The binder covers a mostly helical surface of a type II toxin-antitoxin system VapC family toxin from Arsenicicoccus, where leucines, valines, a tryptophan and a phenylalanine lie among charged side chains.

Target: MAIDSSIVADVLIPTPRGHRALEHLDDHDLLAPQLLAIEVLSVLRGWSASGQLPAARAGAAVDRLRALPITYVDLPPLASAVWQLRRDVTPSVAAFVVVAAGAAARW

Starting minibinder, 63 residues with two helices: MITRSSIKREIESRIKRVIKLIRILNRKIENGGSIEEIRKEAKKIIIELKPLMILYIILFILP

In silico complex, binder last:
């Protein structure tokens, strides 16, 4: 019984098809929870604060993030689905899973 | 130092880890692992979704 292998593959993109999808980040089909923007900012902030990324490069990345054609999914409508996953993953991870699962259902 | 190359290497490292985790999960299924063991292994894989997406986006936007 291969309960989770195909679902995991579709979500985490470990297949050749999944790798191609990751390579097309400028693809207008990119769907993410709105939390993604804050998570990206958090990483850039940490790298800048630790001296690993010059502030000017981090700022330029922030400007590019604003322009990236990501379709953001609002968080409150996800609350019930996120809550149902609370025993398995953190809410922030659950938001990414729920959005990814919704995108997979439309394929 | 954070560079496009260092980000690409981190993405590759995480993808390799995910592939390894998938192989472990499949072995546990084939060997009749308990539902709890299978769920625990699947969670390790699912947790990687967020950091991979974040890193891939940063790779695209970092000048």
């Amino acid at each position: 019984m291969a309960i989770d292998s195909s679902i995991v593959a579709d979500v985490l993109i470990p297949t050749p098809r999944g790798h191609r999808a990751l390579e097309h980040l400028d693809d207008h089909d990119l769907l993410a929870p709105q939390l993604l923007a804050i998570e990206v900012l958090s990483v850039l902030r940490g790298w800048s604060a630790s001296g690993q990324l010059p502030a000017a490069r981090a700022g330029a990345a922030v400007d590019r993030l604003r322009a990236l054609p990501i379709t953001y999914v609002d968080l409150p409508p996800l609350a019930s689905a996120v809550w149902q996953l609370r025993r398995d993953v953190t809410p922030s991870v659950a938001a990414f899973v729920v959005v990814a699962a919704g995108a997979a259902a439309r394929w | 130092m954070i560079t496009r190359s260092s980000i690409k290497r981190e993405i590759e490292s995480r993808i390799k880890r995910v592939i390894k985790l998938i192989r472990i999960l499949n072995r546990k299924i084939e060997n009749g692992g308990s539902i709890e063991e299978i769920r625990k292994e699947a969670k390790k894989i699912i947790i990687e979704l967020k950091p991979l997406m974040i890193l891939y986006i940063i790779l695209f936007i970092l000048p």

All structures are computed, and every verdict on binding comes from a prediction, not a measurement. Each variant mutates the current lead, initially the starting binder.

The first variant pairs I2L with I61D. Binder I2 touches target W47, Q52 and L53, and I61 touches target A61, R64 and L65. Predicted engagement of the target wanes sharply. No reliable pose emerges, perhaps because aspartate is costly to bury against nonpolar side chains.

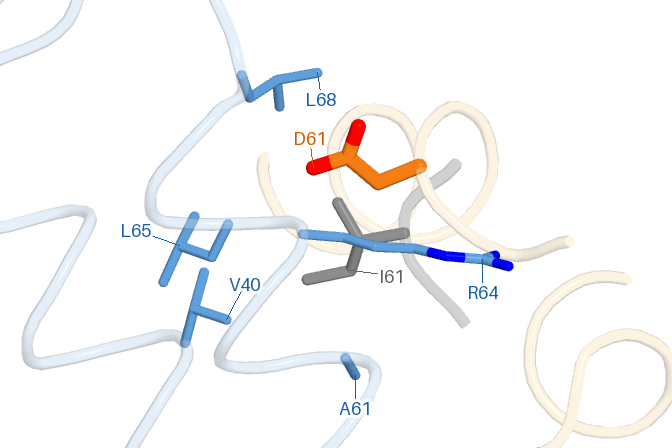
I61D, laid onto the earlier pose, near target A61, R64 and L65, with the old side chain gray, the new orange and target residues blue. The close-ups each come from a single predicted structure, whose polar contacts are dashed; the discussion ignores those that don't recur across predictions.

I2R and I61Y replace the same two isoleucines. This variant is expected to bind far more weakly than the current lead. R2 keeps target W47 and Q52, but Y61 trades the old contacts for target L68, suggesting that the ring does not fit.

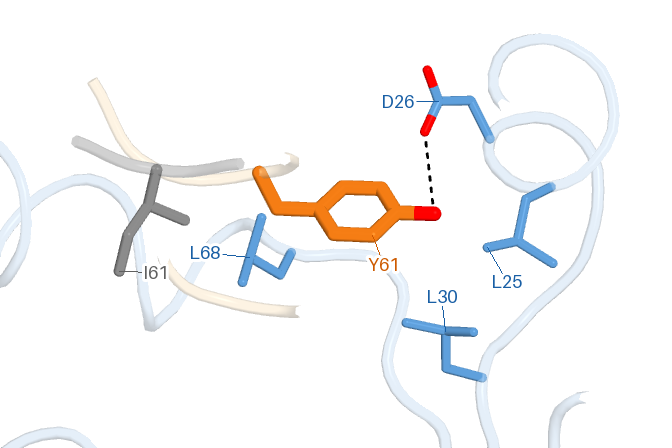
I61Y near target L25, L30 and L68, with the old binder laid onto the new pose.

R39H alters a salt bridge to target D88, and Y56K a contact with target L22. From what the model says, the pair likely has little effect on binding. The pose shifts and K56 loses contact, but H39 hydrogen-bonds to D88, possibly standing in for the bridge.

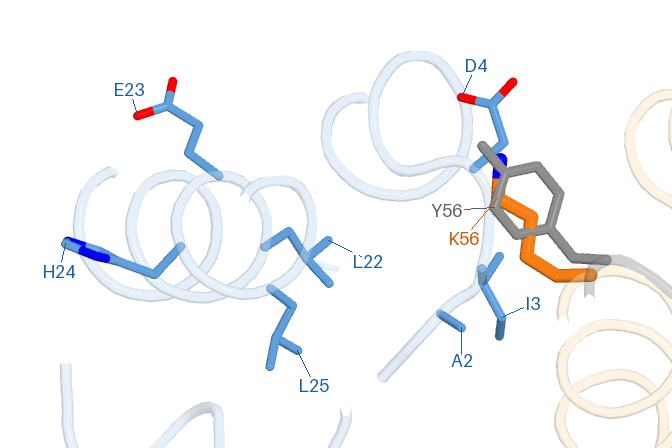
Y56K near target L22, E23 and L25.

L25N and I38M change one residue in each binder helix, neither in steady contact with the target. Modelled engagement wanes. The replacements also lack contacts, yet the binder moves and its I2 leaves target W47 and Q52, so the effect is probably indirect.

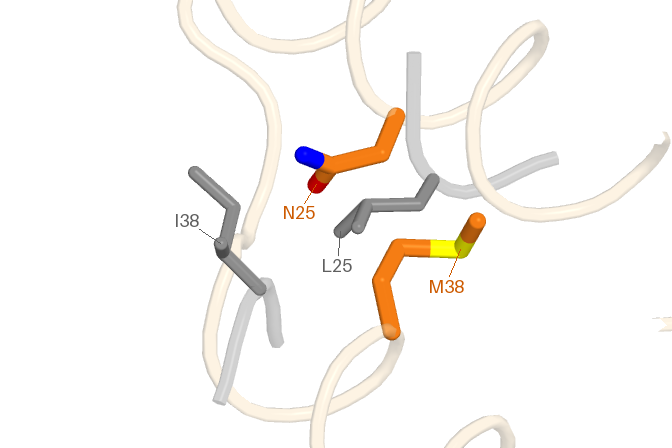
L25N and I38M, with the old binder laid onto the new pose and no target residue nearby.

L25R, I46F, E48V and F60Y come together. Binder F60 rests on target L68, I46 grazes target V89, V93 and V97, and the other two have no steady partner. Binding is predicted to be weaker than the current lead's. R25 reaches target S6, Y60 moves to target D26, and F46 meets target S5, V8, V89 and V97. Binder L49 loses target F96 and V97, which may outweigh those gains.

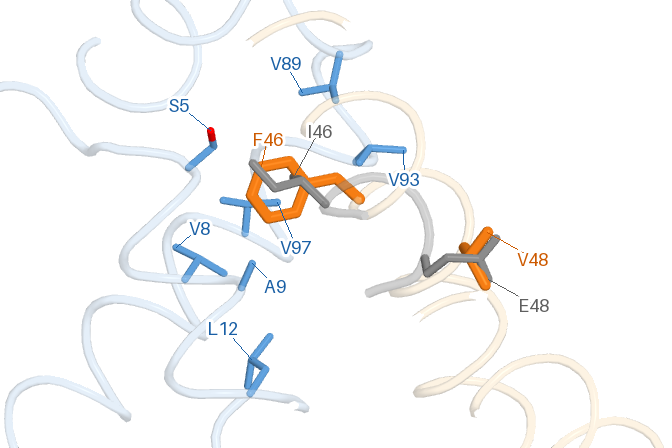
I46F and E48V with target V8, V89 and V97.

R4K changes an arginine near the like-charged target R64, while L62A shortens a leucine lying against target L53 and R57. The model suggests diminished binding. K4 only brushes R57, and A62 makes a backbone hydrogen bond to R64. Lost leucine packing is a plausible cause.

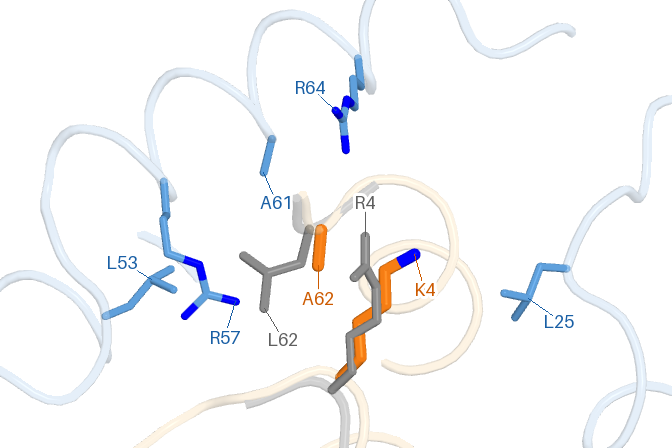
L62A and R4K with target L53, R57 and R64.

In M1R, R4H, I19M and L55D, the original M1 touches target Q52, R4 sits near target R64, I19 has no partner and L55 meets target W47. Computed engagement falls steeply. None of the new residues holds a contact, and the pose shifts. Aspartate may be unwelcome beside the tryptophan, though its effect is not isolated.

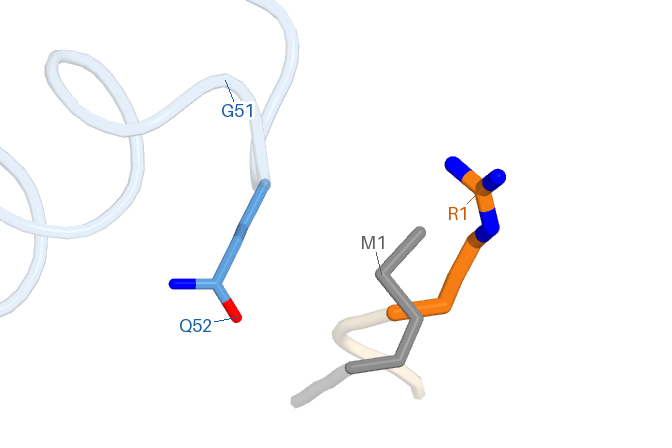
M1R near target G51 and Q52.

M1S, I58L, F60I and P63D alter both ends of the binder. M1 touches target Q52; I58, target V40, V43, L44 and W47; F60, target L68; and P63, target R57, A60 and A61. The variant is predicted to show stronger binding, and it becomes the current lead. S1 forms a backbone hydrogen bond with Q52, L58 keeps the same partners, I60 adds target L25, and D63 skims target R57 and R64. Better aliphatic fit or an acid near arginines could help, but the credit cannot be divided.

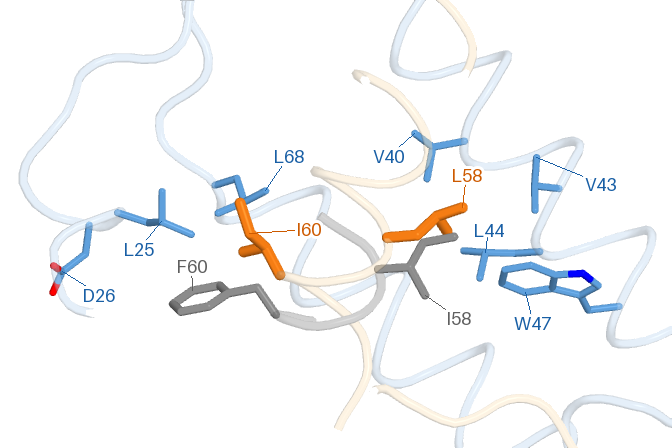
I58L and F60I with target L25, V40, W47 and L68.

I19R replaces a residue without target contact, and K43A removes a lysine lying against target D88. According to the model, the pair likely enhances binding, and both mutations carry forward. R19 stays free and A43 makes only light contact, while binder I11, I15 and I47 gain target I3, I7 and V89, respectively. The smaller side chain may allow a closer approach.

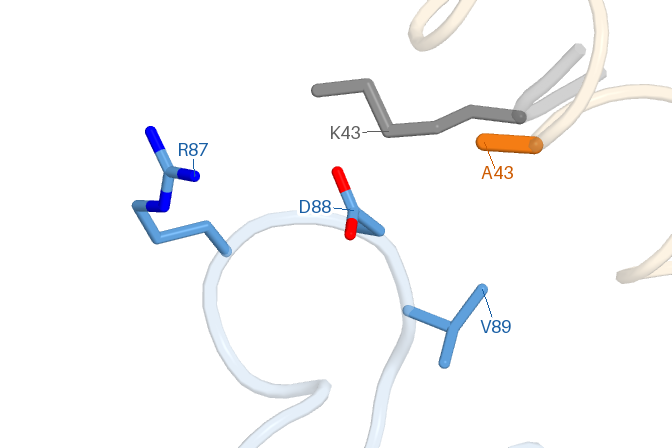
K43A near target R87, D88 and V89.

I57V trims a residue touching target L36, V40 and L68, and I61W enlarges one touching target A61, R64, L65 and L68. Predicted engagement drops sharply. V57 loses L68, and W61 gives up A61 and L65 while reaching target P69. As with tyrosine, the ring seems too bulky for the isoleucine's place.

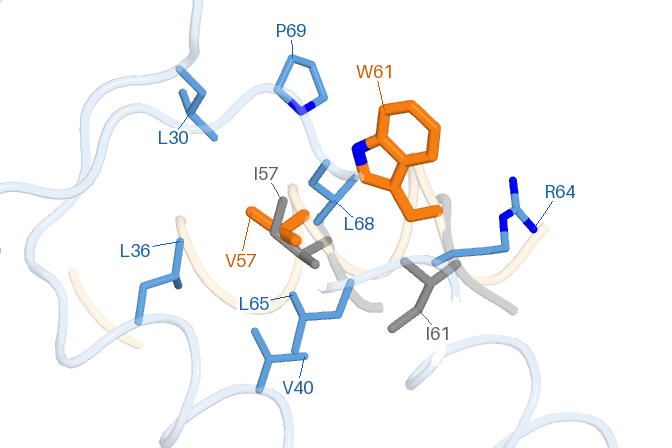
I61W and I57V with target L36, R64, L68 and P69.

E12F changes a contact with target M1, and L62K one with target W47, L53 and A61. Weaker binding than the current lead's is expected. F12 has no steady partner and K62 only grazes target R64, again suggesting that this patch prefers leucine.

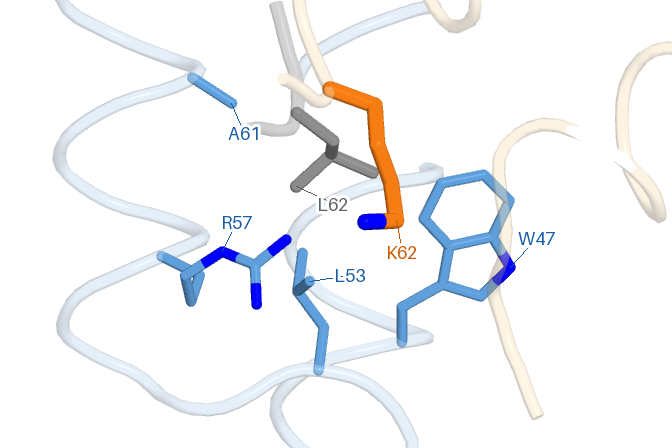
L62K near target W47, L53 and A61.

I7R, I47L, L49Y and L59H replace residues that touch, in order, target W47; V89; L12, F96 and V97; and I3. The model indicates that binding likely diminishes. In a shifted pose, L47 and Y49 still find nonpolar partners, but H59 finds none and R7 sits near target R57, where repulsion may contribute.

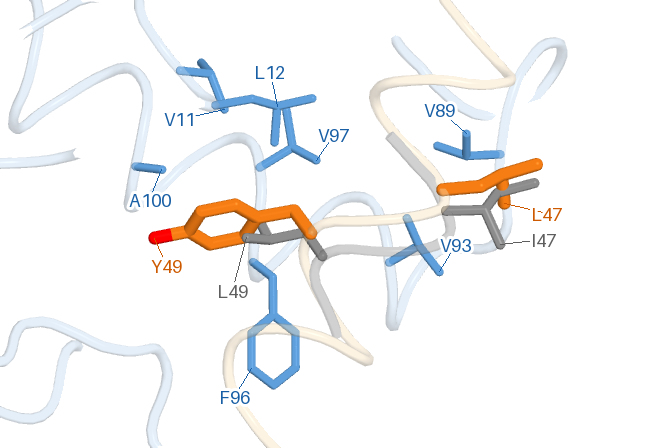
L49Y and I47L with target L12, V89 and F96.

I2A and L62Q alter the binder's terminal loops, where I2 holds target W47, Q52 and R57, and L62 covers target W47, L53 and A61. Modelled engagement wanes. The binder shifts, A2 loses contact and Q62 touches only lightly. Both replacements offer less nonpolar surface, a likely reason.

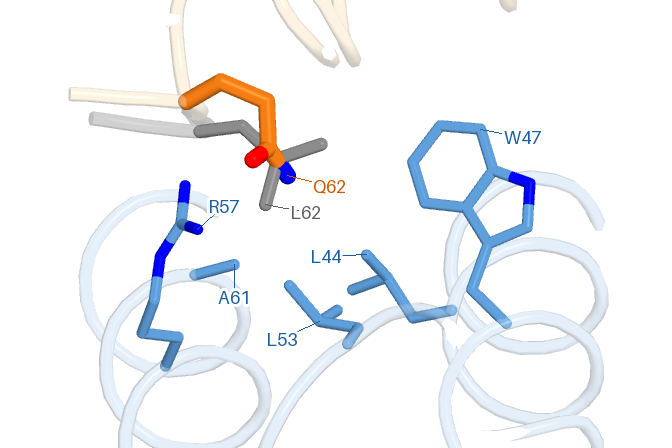
L62Q near target W47, L53 and A61.

R39E reverses the charge that pairs with target D88, and L58Y puts a ring where leucine meets target V40, V43, L44 and W47. The variant is expected to bind far more weakly than the current lead. Binder E39 has no contact, while Y58 keeps those partners and hydrogen-bonds to the V40 backbone. Either the lost salt bridge or crowding by tyrosine could be responsible.

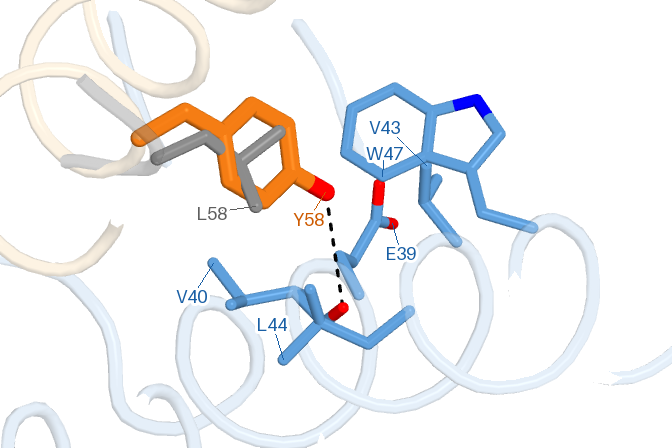
L58Y among target V40, V43, L44 and W47.

A42L and I46Y enlarge two binder residues, of which A42 has no steady contact and I46 touches target V97. From what the model says, binding likely improves, making this the current lead. L42 reaches target I3, and Y46 spans target V89 and V97, probably filling spare room. Since I46F appears in a less favored variant, a ring here is no guarantee.

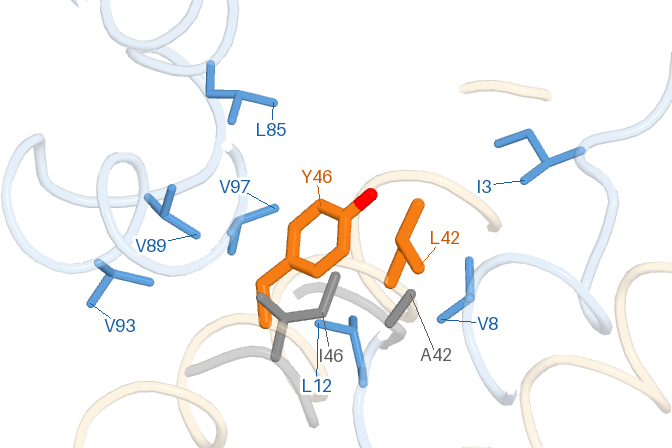
I46Y and A42L with target I3, V89 and V97.

I47R and P51G fall in the binder's second helix, where I47 skims target V89 and V93 and P51 has no partner. Computed engagement wanes greatly. R47 grazes V93 and G51 stays free, but the pose moves, parting binder E36 from target R87 and binder L49 from target F96. Exchanging rigid proline for flexible glycine may reshape the helix.

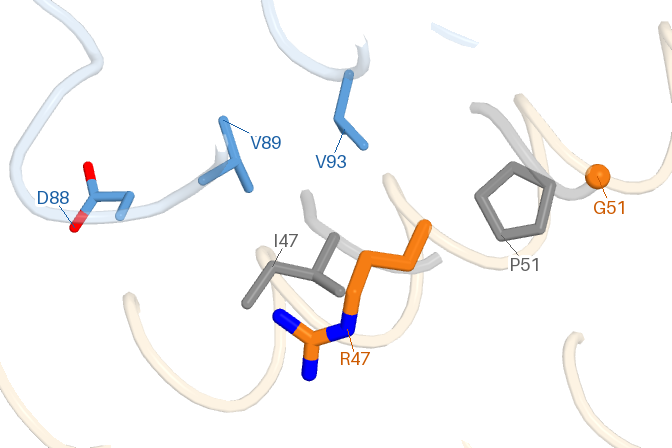
I47R and P51G with target D88, V89 and V93.

I29T changes a residue with no target contact, and Y56F removes the hydroxyl from a ring resting on target L22. Much weaker binding is expected. F56 merely brushes target L30, and in the shifted pose binder I2 leaves target W47 and Q52. With Y56K tolerated earlier, local contacts do not explain so large a loss.

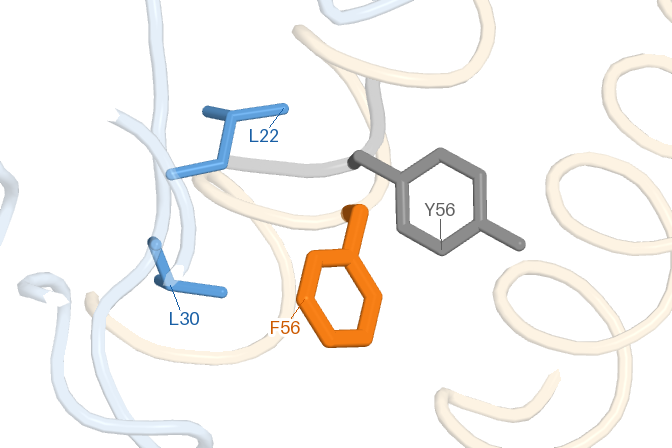
Y56F near target L22 and L30.

I22G, E36D, K50M and D63I are combined. Binder I22 has no steady partner, E36 pairs with target R87, D63 grazes target R64, and K50 makes a salt bridge to target E39 and a hydrogen bond to target S92. The model points to greatly diminished binding. M50 keeps the lysine's packing without its polar bonds, the other three lack contacts, and the pose shifts. Leaving target E39 unpaired may be costly, as may glycine in a helix.

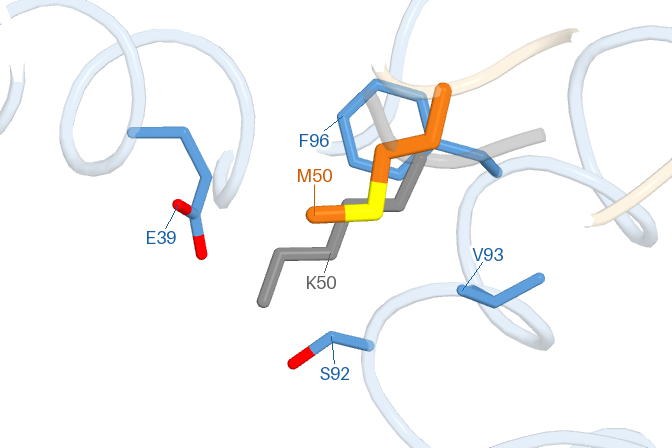
K50M among target E39, S92, V93 and F96.

E36Q and D63W also alter the bridge to target R87 and the light touch on target R64. Predicted engagement persists essentially unchanged, and the current lead stays. Q36 loses the bridge and W63 only skims target R57 and R64, so both positions appear peripheral.

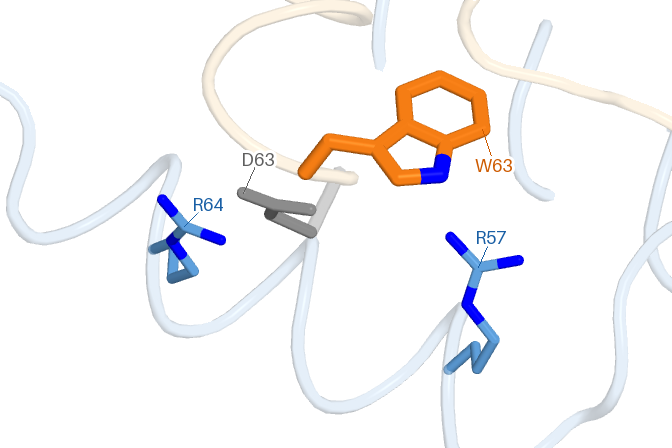
D63W near target R57 and R64.

The best design carries M1S, I19R, A42L, K43A, I46Y, I58L, F60I and P63D. It has a confidently modelled interface and is predicted to bind far better than the start.

Final sequence: SITRSSIKREIESRIKRVRKLIRILNRKIENGGSIEEIRKELAKIYIELKPLMILYILLIILD

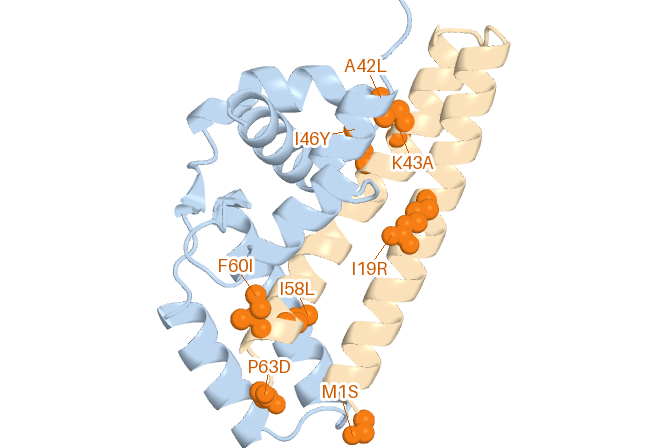
The final complex, with the target pale blue, the binder pale orange and side chains that differ from the start as orange spheres.

The predictions favor an aliphatic face on the binder's second helix and tail: I54, I57 and L58 around target V40, I60 on target L68, and I61 and L62 around target A61, with binder I2 and I7 covering target W47. Earlier in that helix, they favor L42, Y46 and L49 against target I3, V89, F96 and V97, with a small residue at 43. Binder K50 supplies the charge for target E39, and R39, or perhaps another hydrogen-bond donor, partners target D88. Binder positions 36 and 63 look more forgiving.

Because mutations always come in groups, advice on single positions is an inference. The predictions disfavor binders with a ring or an acid at 61, a small or polar residue at 62, an acid at 39 or 55, or glycine in a helix. They also urge care away from the interface, where mutations can accompany a shift of the whole binder.